Shaping an antibody against a PemK/MazF toxin

A loop tryptophan, with its broad, flat indole ring, was the landmark of this site on a bacterial type II toxin-antitoxin system toxin of the PemK/MazF family. The binder was an antibody Fv. All structures and binding effects below were predicted by computer, and none was measured.

Target sequence: MAVKANPQPGDVILVEFPFSDVEGSKQRPAVVVSASSYPDCENEVIVLMITSQIQRAVCETDCQLWDWREAGLTTPSAVRCRPATIRMERVKSILGRLSEPDWQAVRECLRRAFGI

Starting antibody: VH: QVQLVQSGAEVKKPGASVKVSCKASGYTFTNSIFHWVRQAPGQGLEWMGTIDILYNRINYAQKFQGRVSMTRDTSTSTVYMELSSLRYEDTAVYYCARHSWNYWSKKRTSDDDLQFYWGQGTLVTVSS VL: QSVLTQPASVSGSPGQSITISCTGTSSDVGDGEYISWYQQHPGKAPKLMIYEDSKRASGVSSRFSGSKSGNTASLTISGLQAEDEADYYCFSLTASMRLVFGGGTKLTVL

A model of the two together, with the target as the first chain:
């Protein structure tokens, strides 16, 4: 594990999977939505996956990012509100952070997805 | 038809604050992006910030960061812009502008059109 | 903050065609950003003429057309008339939902 401190909420990370995704990549970007202390218990983080296929991000809870370049992404991207629990050893790097506007939008997407 | 009606003109002293309202007519309020733009006398248009009604996502122009606040009230279909610590150079006509942005539709409809609709403008005069 | 570059002034005679340019970076113009154009007469509110690069706003004469190539957008006014004398501004709606304005062009009809 290359990360010395727990990822923070709003961090954009690169997650490694054993299989390629639809885009042909074993590594996919995600945003951390768990609290900074969350990994202390089970060495896990909760994330939302990021997709470059924004034309498929058509749900109200799919958040198209305004500041994807600032976040360390290379192409227009959306956060899909499909929470996943990821082992910390699958966190390969921190690419950046969501801008404050985009983080607020992701938080709103979470509120809507969980009905709170 | 989308219409934007802004609050009336205001005269303020330096150091005060002003809050301008922009009331939208239409059932597409939640699919709306609002921009606040101003025009000082004899000058061009200047972007102040953008608010996304659906997510309450706000991006302020760097020049106004710390002095501008944008809010929305979905129950009254109204957006607000508040500018604090007013200076003489803040004398301007302030405009709200609205266009749609459909995050979840692939259909091209009139609601997907990026045509901007503008409020009538609100003159804010800062004088002692 | 980036600014779109427009000529400060252009002029033409009645009946002529003129073109006003609007140039920026790839991130402000060339990467699929949406360009709009406004007309503003002295003492009046801005009037939207063109949006989404080339679409005319409702009620705008077909004498006005917009185009974009690379990092330059253009407003063309054909068949110039005296009432076309005004200031013309472009602006970009960027992917980050920010607006980037041009400095404006004064059109004089001689």
């Amino acid at each position: 594990m290359a990360v010395k401190a727990n990822p923070q909420p709003g961090d954009v990370i690169l997650v490694e999977f054993p299989f390629s995704d639809v885009e042909g990549s074993k590594q996919r970007p995600a945003v951390v939505v768990s609290a900074s202390s969350y990994p202390d218990c089970e060495n896990e983080v909760i994330v939302l996956m990021i997709t470059s296929q924004i034309q498929r991000a058509v749900c109200e809870t799919d958040c198209q990012l305004w500041d994807w370049r600032e976040a360390g992404l290379t192409t227009p991207s959306a956060v899909r509100c499909r929470p996943a629990t990821i082992r910390m050893e699958r966190v390969k790097s921190i690419l950046g952070r969501l801008s404050e506007p985009d983080w607020q939008a992701v938080r709103e997407c979470l509120r809507r997805a969980f009905g709170i | 038809q989308v219409q934007l009606v802004q609050s009336g003109a205001e005269v303020k002293k330096p150091g005060a604050s002003v809050k301008v309202s922009c009331k939208a007519s239409g059932y597409t309020f939640t699919n709306s992006i609002f921009h606040w733009v101003r025009q000082a006398p004899g000058q061009g248009l200047e972007w102040m910030g953008t608010i996304d009604i659906l997510y309450n996502r706000i991006n302020y122009a760097q020049k106004f960061q710390g002095r501008v606040s944008m809010t929305r009230d979905t129950s009254t279909s109204t957006v607000y812009m508040e500018l604090s610590s007013l200076r003489y150079e803040d004398t301007a006509v302030y405009y709200c502008a609205r266009h749609s942005w459909n995050y979840w539709s692939k259909k091209r409809t009139s609601d997907d059109d990026l045509q901007f609709y503008w409020g009538q403008g609100t003159l804010v005069t800062v004088s002692s | 903050q980036s600014v779109l570059t427009q000529p400060a002034s252009v002029s033409g005679s009645p009946g002529q065609s003129i073109t006003i340019s609007c140039t920026g970076t790839s991130s402000d113009v060339g990467d699929g950003e949406y360009i709009s154009w406004y007309q503003q007469h002295p003492g009046k509110a801005p009037k939207l003429m063109i949006y989404e690069d080339s679409k005319r706003a409702s009620g705008v004469s077909s004498r006005f057309s917009g185009s974009k190539s690379g990092n330059t957008a253009s407003l063309t006014i054909s068949g110039l008339q005296a009432e076309d004398e005004a200031d013309y501004y472009c602006f970009s709606l960027t992917a980050s939902m920010r607006l980037v304005f041009g400095g404006g062009t004064k059109l004089t009809v001689l």

Antibody residues carry H: or L: for the heavy or light chain, and target residues have no prefix. Numbering is sequential along each chain. At the start, the tryptophan, Trp66, was surrounded by H:Thr50, H:Asp52, H:Arg57, H:Asn59 and L:Met97. Each variant was built on and compared with the best design so far, called the template.

1. H:Leu54Tyr and H:Arg57Gly altered CDR-H2. The leucine had rested against Glu60 and Arg112. The arginine had lain against Trp66, Pro101 and Ala105, hydrogen-bonded to the Gln64 backbone and formed a salt bridge with Asp102. The variant was predicted to bind far more weakly. It had no reliable pose, plausibly because glycine supplies neither arginine's reach nor its charge, though the tyrosine may share the blame.

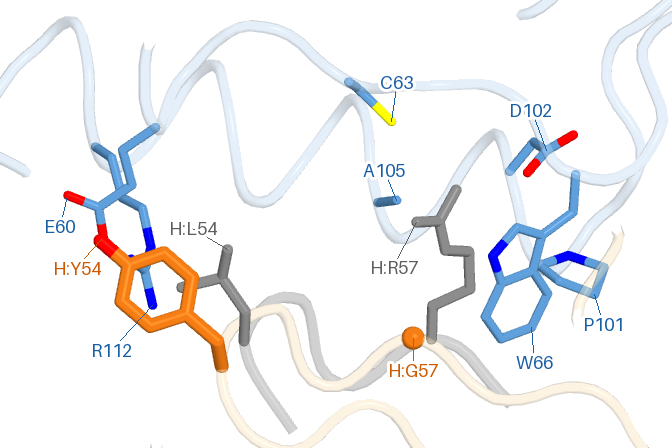
H:Leu54Tyr and H:Arg57Gly on the template's pose near Glu60, Trp66, Asp102 and Arg112, with old side chains gray, new ones orange and target residues blue. Here and below, any dashes link polar atoms that lie close in one sampled model; the text counts only contacts that most of the models share.

2. L:Ser27Ala and L:Ser96Pro replaced serines that had grazed Arg69 and the Trp66–Asp67 stretch, respectively. The pair was computed to be strongly unfavorable. No dependable placement emerged, and those faint contacts do little to explain why.

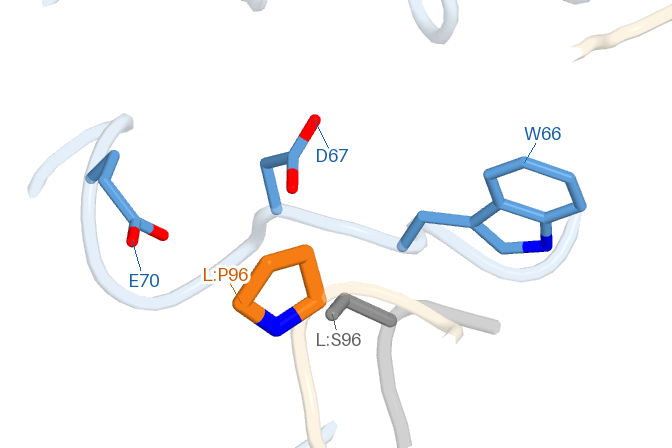
L:Ser96Pro with Trp66, Asp67 and Glu70.

3. H:Arg57Tyr swapped the Asp102 salt-bridge partner for an aromatic ring, while L:Asp31Ala removed a side chain that had brushed Arg69. This was expected to hurt badly. The binding mode became uncertain, and the arginine, with its richer contacts, was the likelier loss.

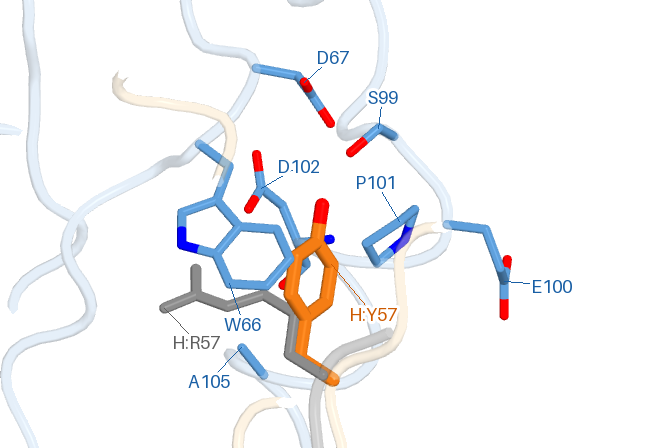
H:Arg57Tyr on the template's pose, with Trp66, Pro101, Asp102 and Ala105.

4. H:Asn59Ser shortened one of the neighbors of Trp66. The mutation was predicted to be neutral and was not kept. Serine still met the ring, suggesting that either small polar residue would do. New contacts from H:Lys106 to Gln55 and from L:Ala95 to Gln64 and Pro76 brought no net gain.

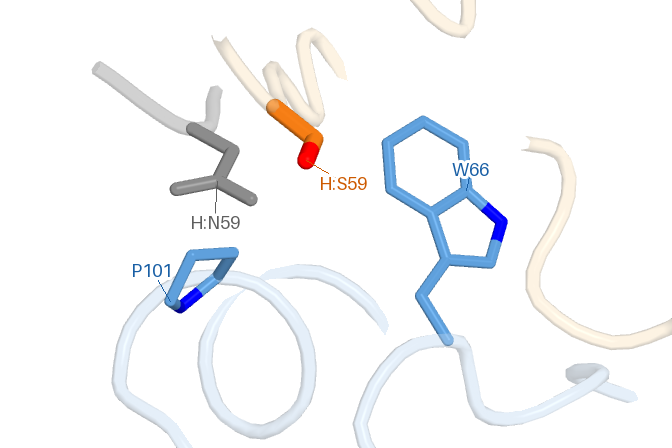
H:Asn59Ser with Trp66 and Pro101.

5. L:Ser96Asp put a carboxylate where serine had skimmed Trp66 and Asp67. On its own, it was predicted to be highly deleterious. The complex could not be placed with confidence. Aspartate may have been too large for the spot, or repelled by Asp67.

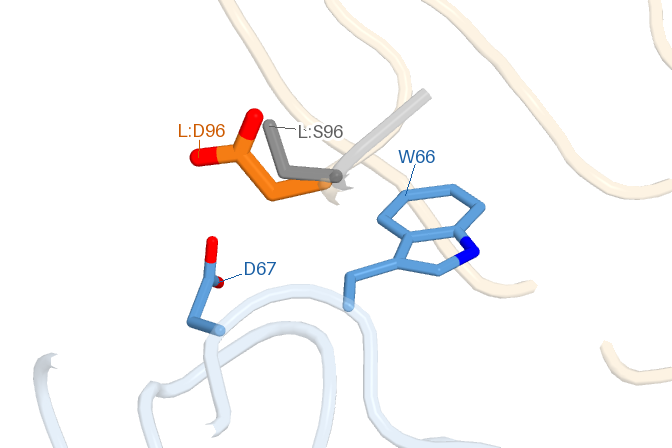
L:Ser96Asp on the template's pose, with Trp66 and Asp67.

6. H:Trp101Arg replaced a CDR-H3 ring that had only grazed Gln64. The variant was predicted to bind more tightly and became the template. The arginine merely brushed Glu60, but H:Tyr55 now met Cys63, L:Ala95 met Pro76, and L:Arg98 formed a salt bridge with Asp67. A positive charge probably suited the acidic neighborhood of Glu60 and Asp62, and the interface may have settled more closely.

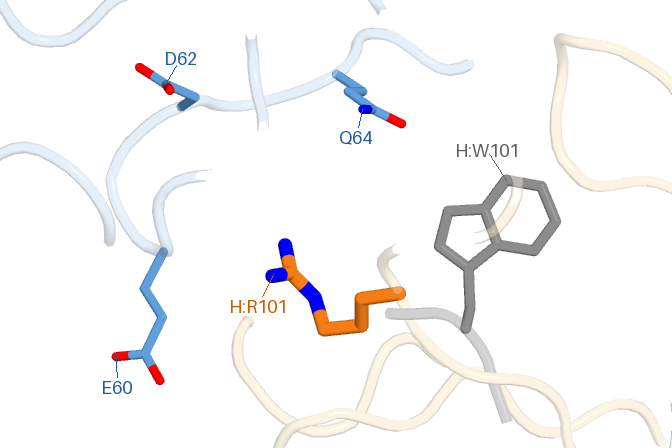
H:Trp101Arg with Glu60, Asp62 and Gln64.

7. H:Thr50Trp enlarged a residue lying against Trp66, and H:Asn56His changed one with no steady contact. Together they were predicted to be very damaging. No credible pose was found, perhaps because a second indole could not fit beside the target's.

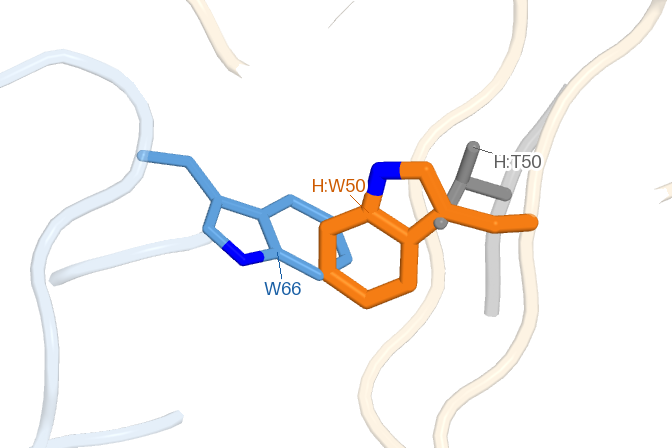
H:Thr50Trp on the template's pose, with Trp66.

8. H:Leu54Gly removed the side chain touching Glu60 and Arg112, and H:Arg57Ile changed the residue spanning Trp66 and Asp102. Much weaker binding was predicted. The pose was again unresolved. Isoleucine is hydrophobic but cannot make arginine's polar bonds, and glycine probably gave up further packing.

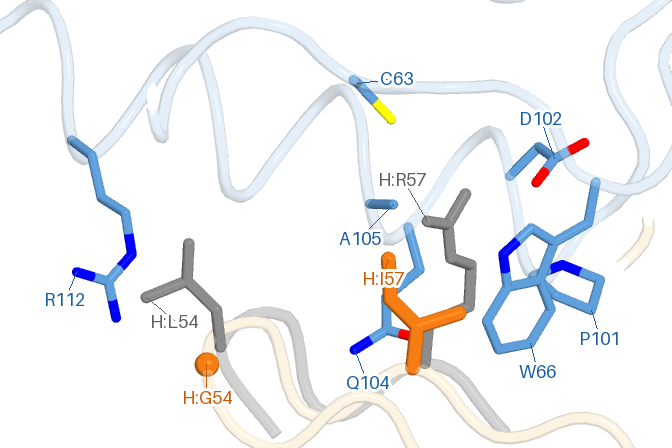
H:Leu54Gly and H:Arg57Ile on the template's pose, with Trp66, Asp102 and Arg112.

9. H:Tyr55Thr came with H:Ile58Leu. The tyrosine had hydrogen-bonded to the backbones of Glu60 and Asp62 and nestled against Cys63, Ala105, Glu108 and Cys109, while the isoleucine had brushed Trp66 and Pro101. The result was computed to be highly unfavorable. The antibody shifted, leaving H:Thr55 with just a backbone hydrogen bond to Arg112 and H:Leu58 grazing Trp66. Threonine was probably too short to span the gap between the target's loop and helix.

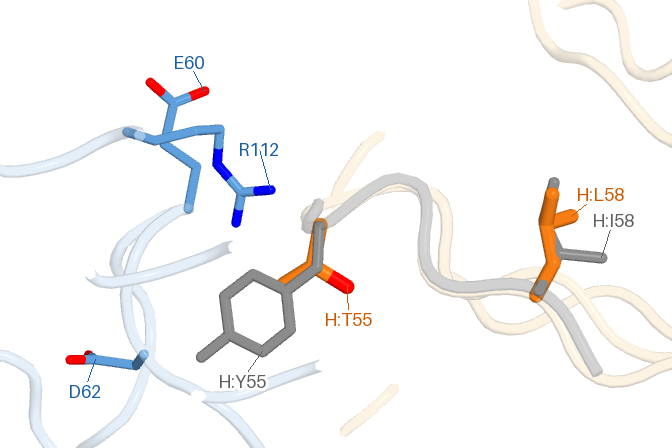
H:Tyr55Thr and H:Ile58Leu with Glu60, Asp62 and Arg112, the old binder laid onto the new pose.

10. H:Asn59Tyr enlarged a neighbor of Trp66, and H:Ser105Asp added charge where serine had lightly touched Gln55 and Val58. The combination was expected to hurt severely. Yet the tyrosine met Trp66 and Pro101 and hydrogen-bonded to Asp67, and the aspartate lay against Val58. These added contacts do not explain the result, though a charge pressed against valine could be costly.

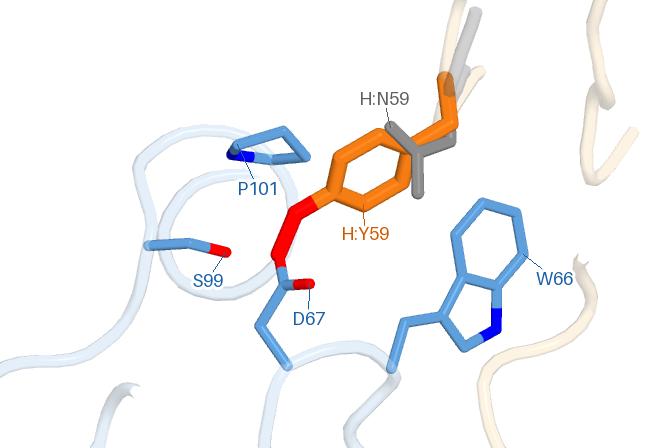
H:Asn59Tyr with Trp66, Asp67 and Pro101.

11. H:Arg57Met removed the charge facing Asp102, and H:Trp104Tyr shrank a ring that had touched Ile54 and hydrogen-bonded to Gln64. The variant was predicted to be strongly deleterious. Its placement was unreliable. Methionine's long, flexible chain may be no substitute for arginine, but the ring swap could also have mattered.

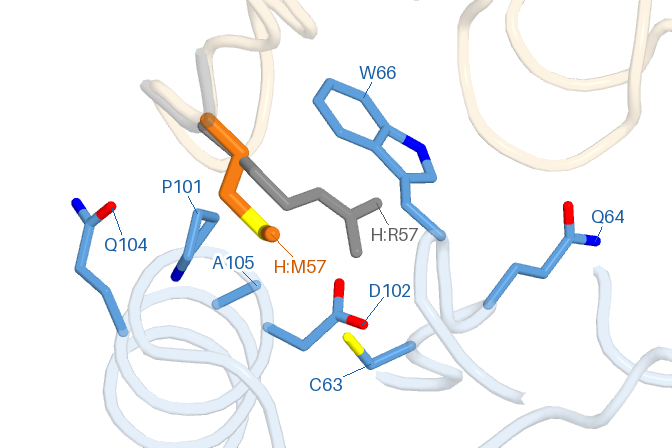
H:Arg57Met on the template's pose, with Gln64, Trp66, Pro101 and Asp102.

12. L:Ser96Val changed a serine that, in this template, hydrogen-bonded to the Trp66 backbone. This single mutation was predicted to weaken binding greatly. No trustworthy pose remained. Taken with proline and aspartate, valine suggested that the position needed serine's small size and hydroxyl.

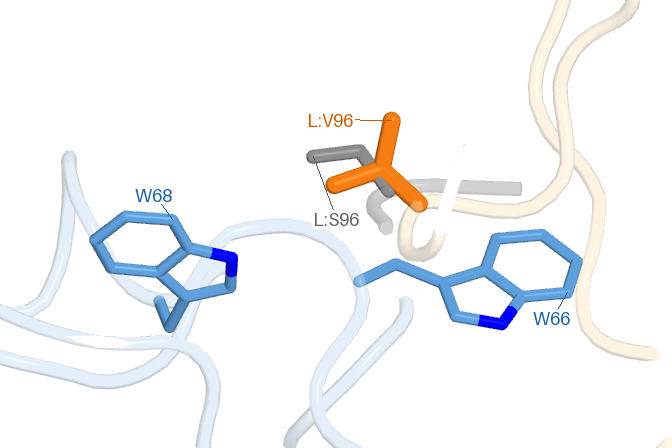
L:Ser96Val with Trp66 and Trp68.

13. H:Asp52Glu lengthened an acid beside Trp66, and H:Ser105Ala removed a hydroxyl from a residue grazing Gln55 and Val58. The pair was predicted to be beneficial, and both were carried forward. Each kept its old contacts, while H:Leu54 regained a backbone hydrogen bond to Arg112 seen in the starting design. A subtle improvement in fit was plausible, but neither mutation could be credited alone.

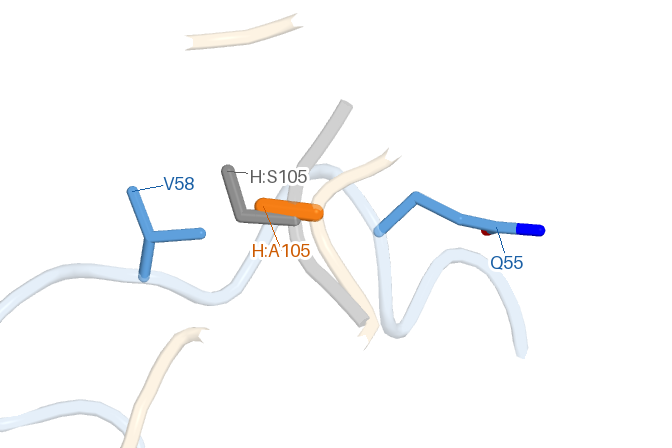
H:Ser105Ala with Gln55 and Val58.

14. H:Asn102Leu replaced a residue that had brushed Val58, and L:Gly32Tyr added a ring where there had been no steady contact. This variant was computed to be favorable and became the template. The leucine settled against Val58, and the tyrosine met Ile54 and Pro76 and hydrogen-bonded to Thr75. H:Arg101 also gained a hydrogen bond to the Cys59 backbone, and H:Ala105 closed on Gln55. Covering more hydrophobic surface probably helped, though the two mutations were not tested apart.

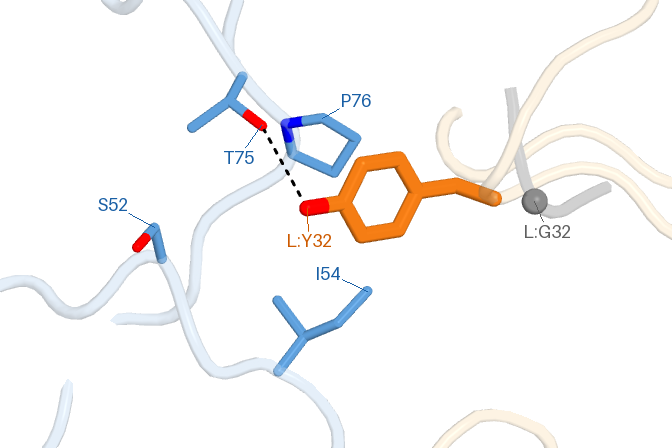
L:Gly32Tyr with Ile54, Thr75 and Pro76.

15. H:Arg101Lys changed the residue bonded to the backbones of Cys59 and Asp62, and H:Leu102Gln made the partner of Val58 polar. Weaker binding was predicted. The lysine held no steady contact, the glutamine only skimmed Val58, and L:Tyr32 lost Ile54. Charge alone seemed not to replace arginine's branched hydrogen-bonding tip, and glutamine was probably a poorer match for valine.

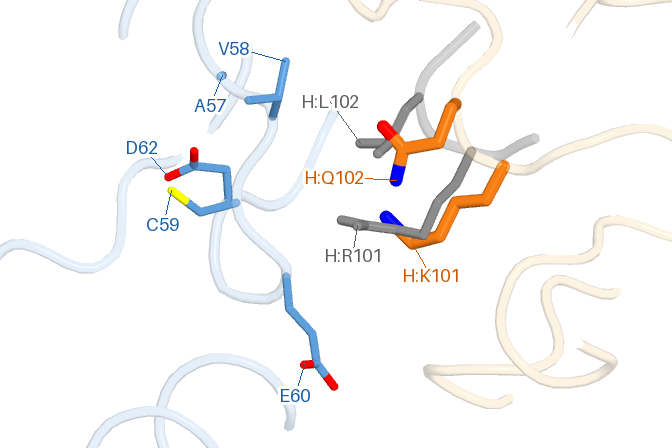
H:Arg101Lys and H:Leu102Gln with Val58, Cys59, Glu60 and Asp62.

16. H:Tyr55Phe removed the hydroxyl from a residue bonded to the Glu60 backbone, and H:Arg101Leu replaced the partner of Cys59 and Asp62. The mutations were predicted to be severely damaging. Phenylalanine kept Ala105, Glu108 and Cys109 but lost Glu60 and Cys63, the leucine made no steady contact, and nearby packing on Ile54 and Val58 fell away. Both lost polar groups had probably helped to pin down the target's loop.

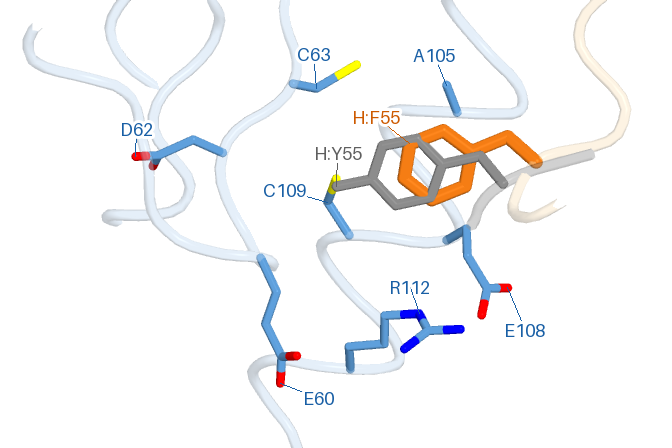
H:Tyr55Phe with Glu60, Cys63, Ala105, Glu108 and Cys109.

17. H:Arg57Leu put a hydrophobic residue in place of the Asp102 partner, and L:Ser27Thr altered a serine grazing Arg69. This was expected to hurt greatly. As with every replacement of H:Arg57, no convincing pose emerged. The pattern pointed to the arginine, although it was never mutated alone.

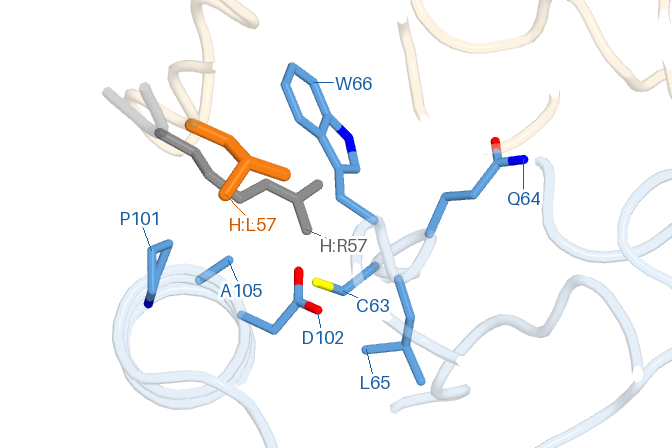
H:Arg57Leu on the template's pose, with Gln64, Trp66, Pro101 and Asp102.

The best design was variant 14, carrying H:Asp52Glu, H:Trp101Arg, H:Asn102Leu, H:Ser105Ala and L:Gly32Tyr. Its interface was modelled with confidence, and it was predicted to bind far more tightly than the starting antibody.

Final antibody: VH: QVQLVQSGAEVKKPGASVKVSCKASGYTFTNSIFHWVRQAPGQGLEWMGTIEILYNRINYAQKFQGRVSMTRDTSTSTVYMELSSLRYEDTAVYYCARHSRLYWAKKRTSDDDLQFYWGQGTLVTVSS VL: QSVLTQPASVSGSPGQSITISCTGTSSDVGDYEYISWYQQHPGKAPKLMIYEDSKRASGVSSRFSGSKSGNTASLTISGLQAEDEADYYCFSLTASMRLVFGGGTKLTVL

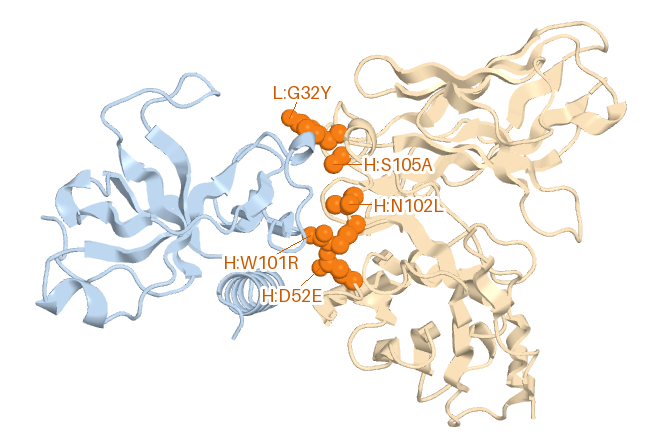
The final complex, with the target pale blue, the antibody pale orange and side chains that differ from the start as orange spheres.

What did this target want? The predictions favored a CDR-H2 core with H:Arg57 lying across Trp66 to reach Asp102, H:Tyr55 linking the Glu60 backbone to the helix around Ala105, and H:Leu54 against Glu60 and Arg112. Around Trp66, they favored compact residues at H:50 and H:59 and, above all, serine at L:96, with L:Arg98 pairing with Asp67 nearby. The gains came in variants that brought arginine to H:101 for the acidic loop, glutamate to H:52 with alanine at H:105, and leucine to H:102 with tyrosine at L:32 to cover Val58, Ile54 and Pro76.

The predictions argued against replacing L:Ser96 and, on the evidence of paired mutations, against crowding Trp66 with large rings, placing polar or charged groups against Val58, or giving up the hydrogen-bonding tips of H:Tyr55, H:Arg57 and H:Arg101.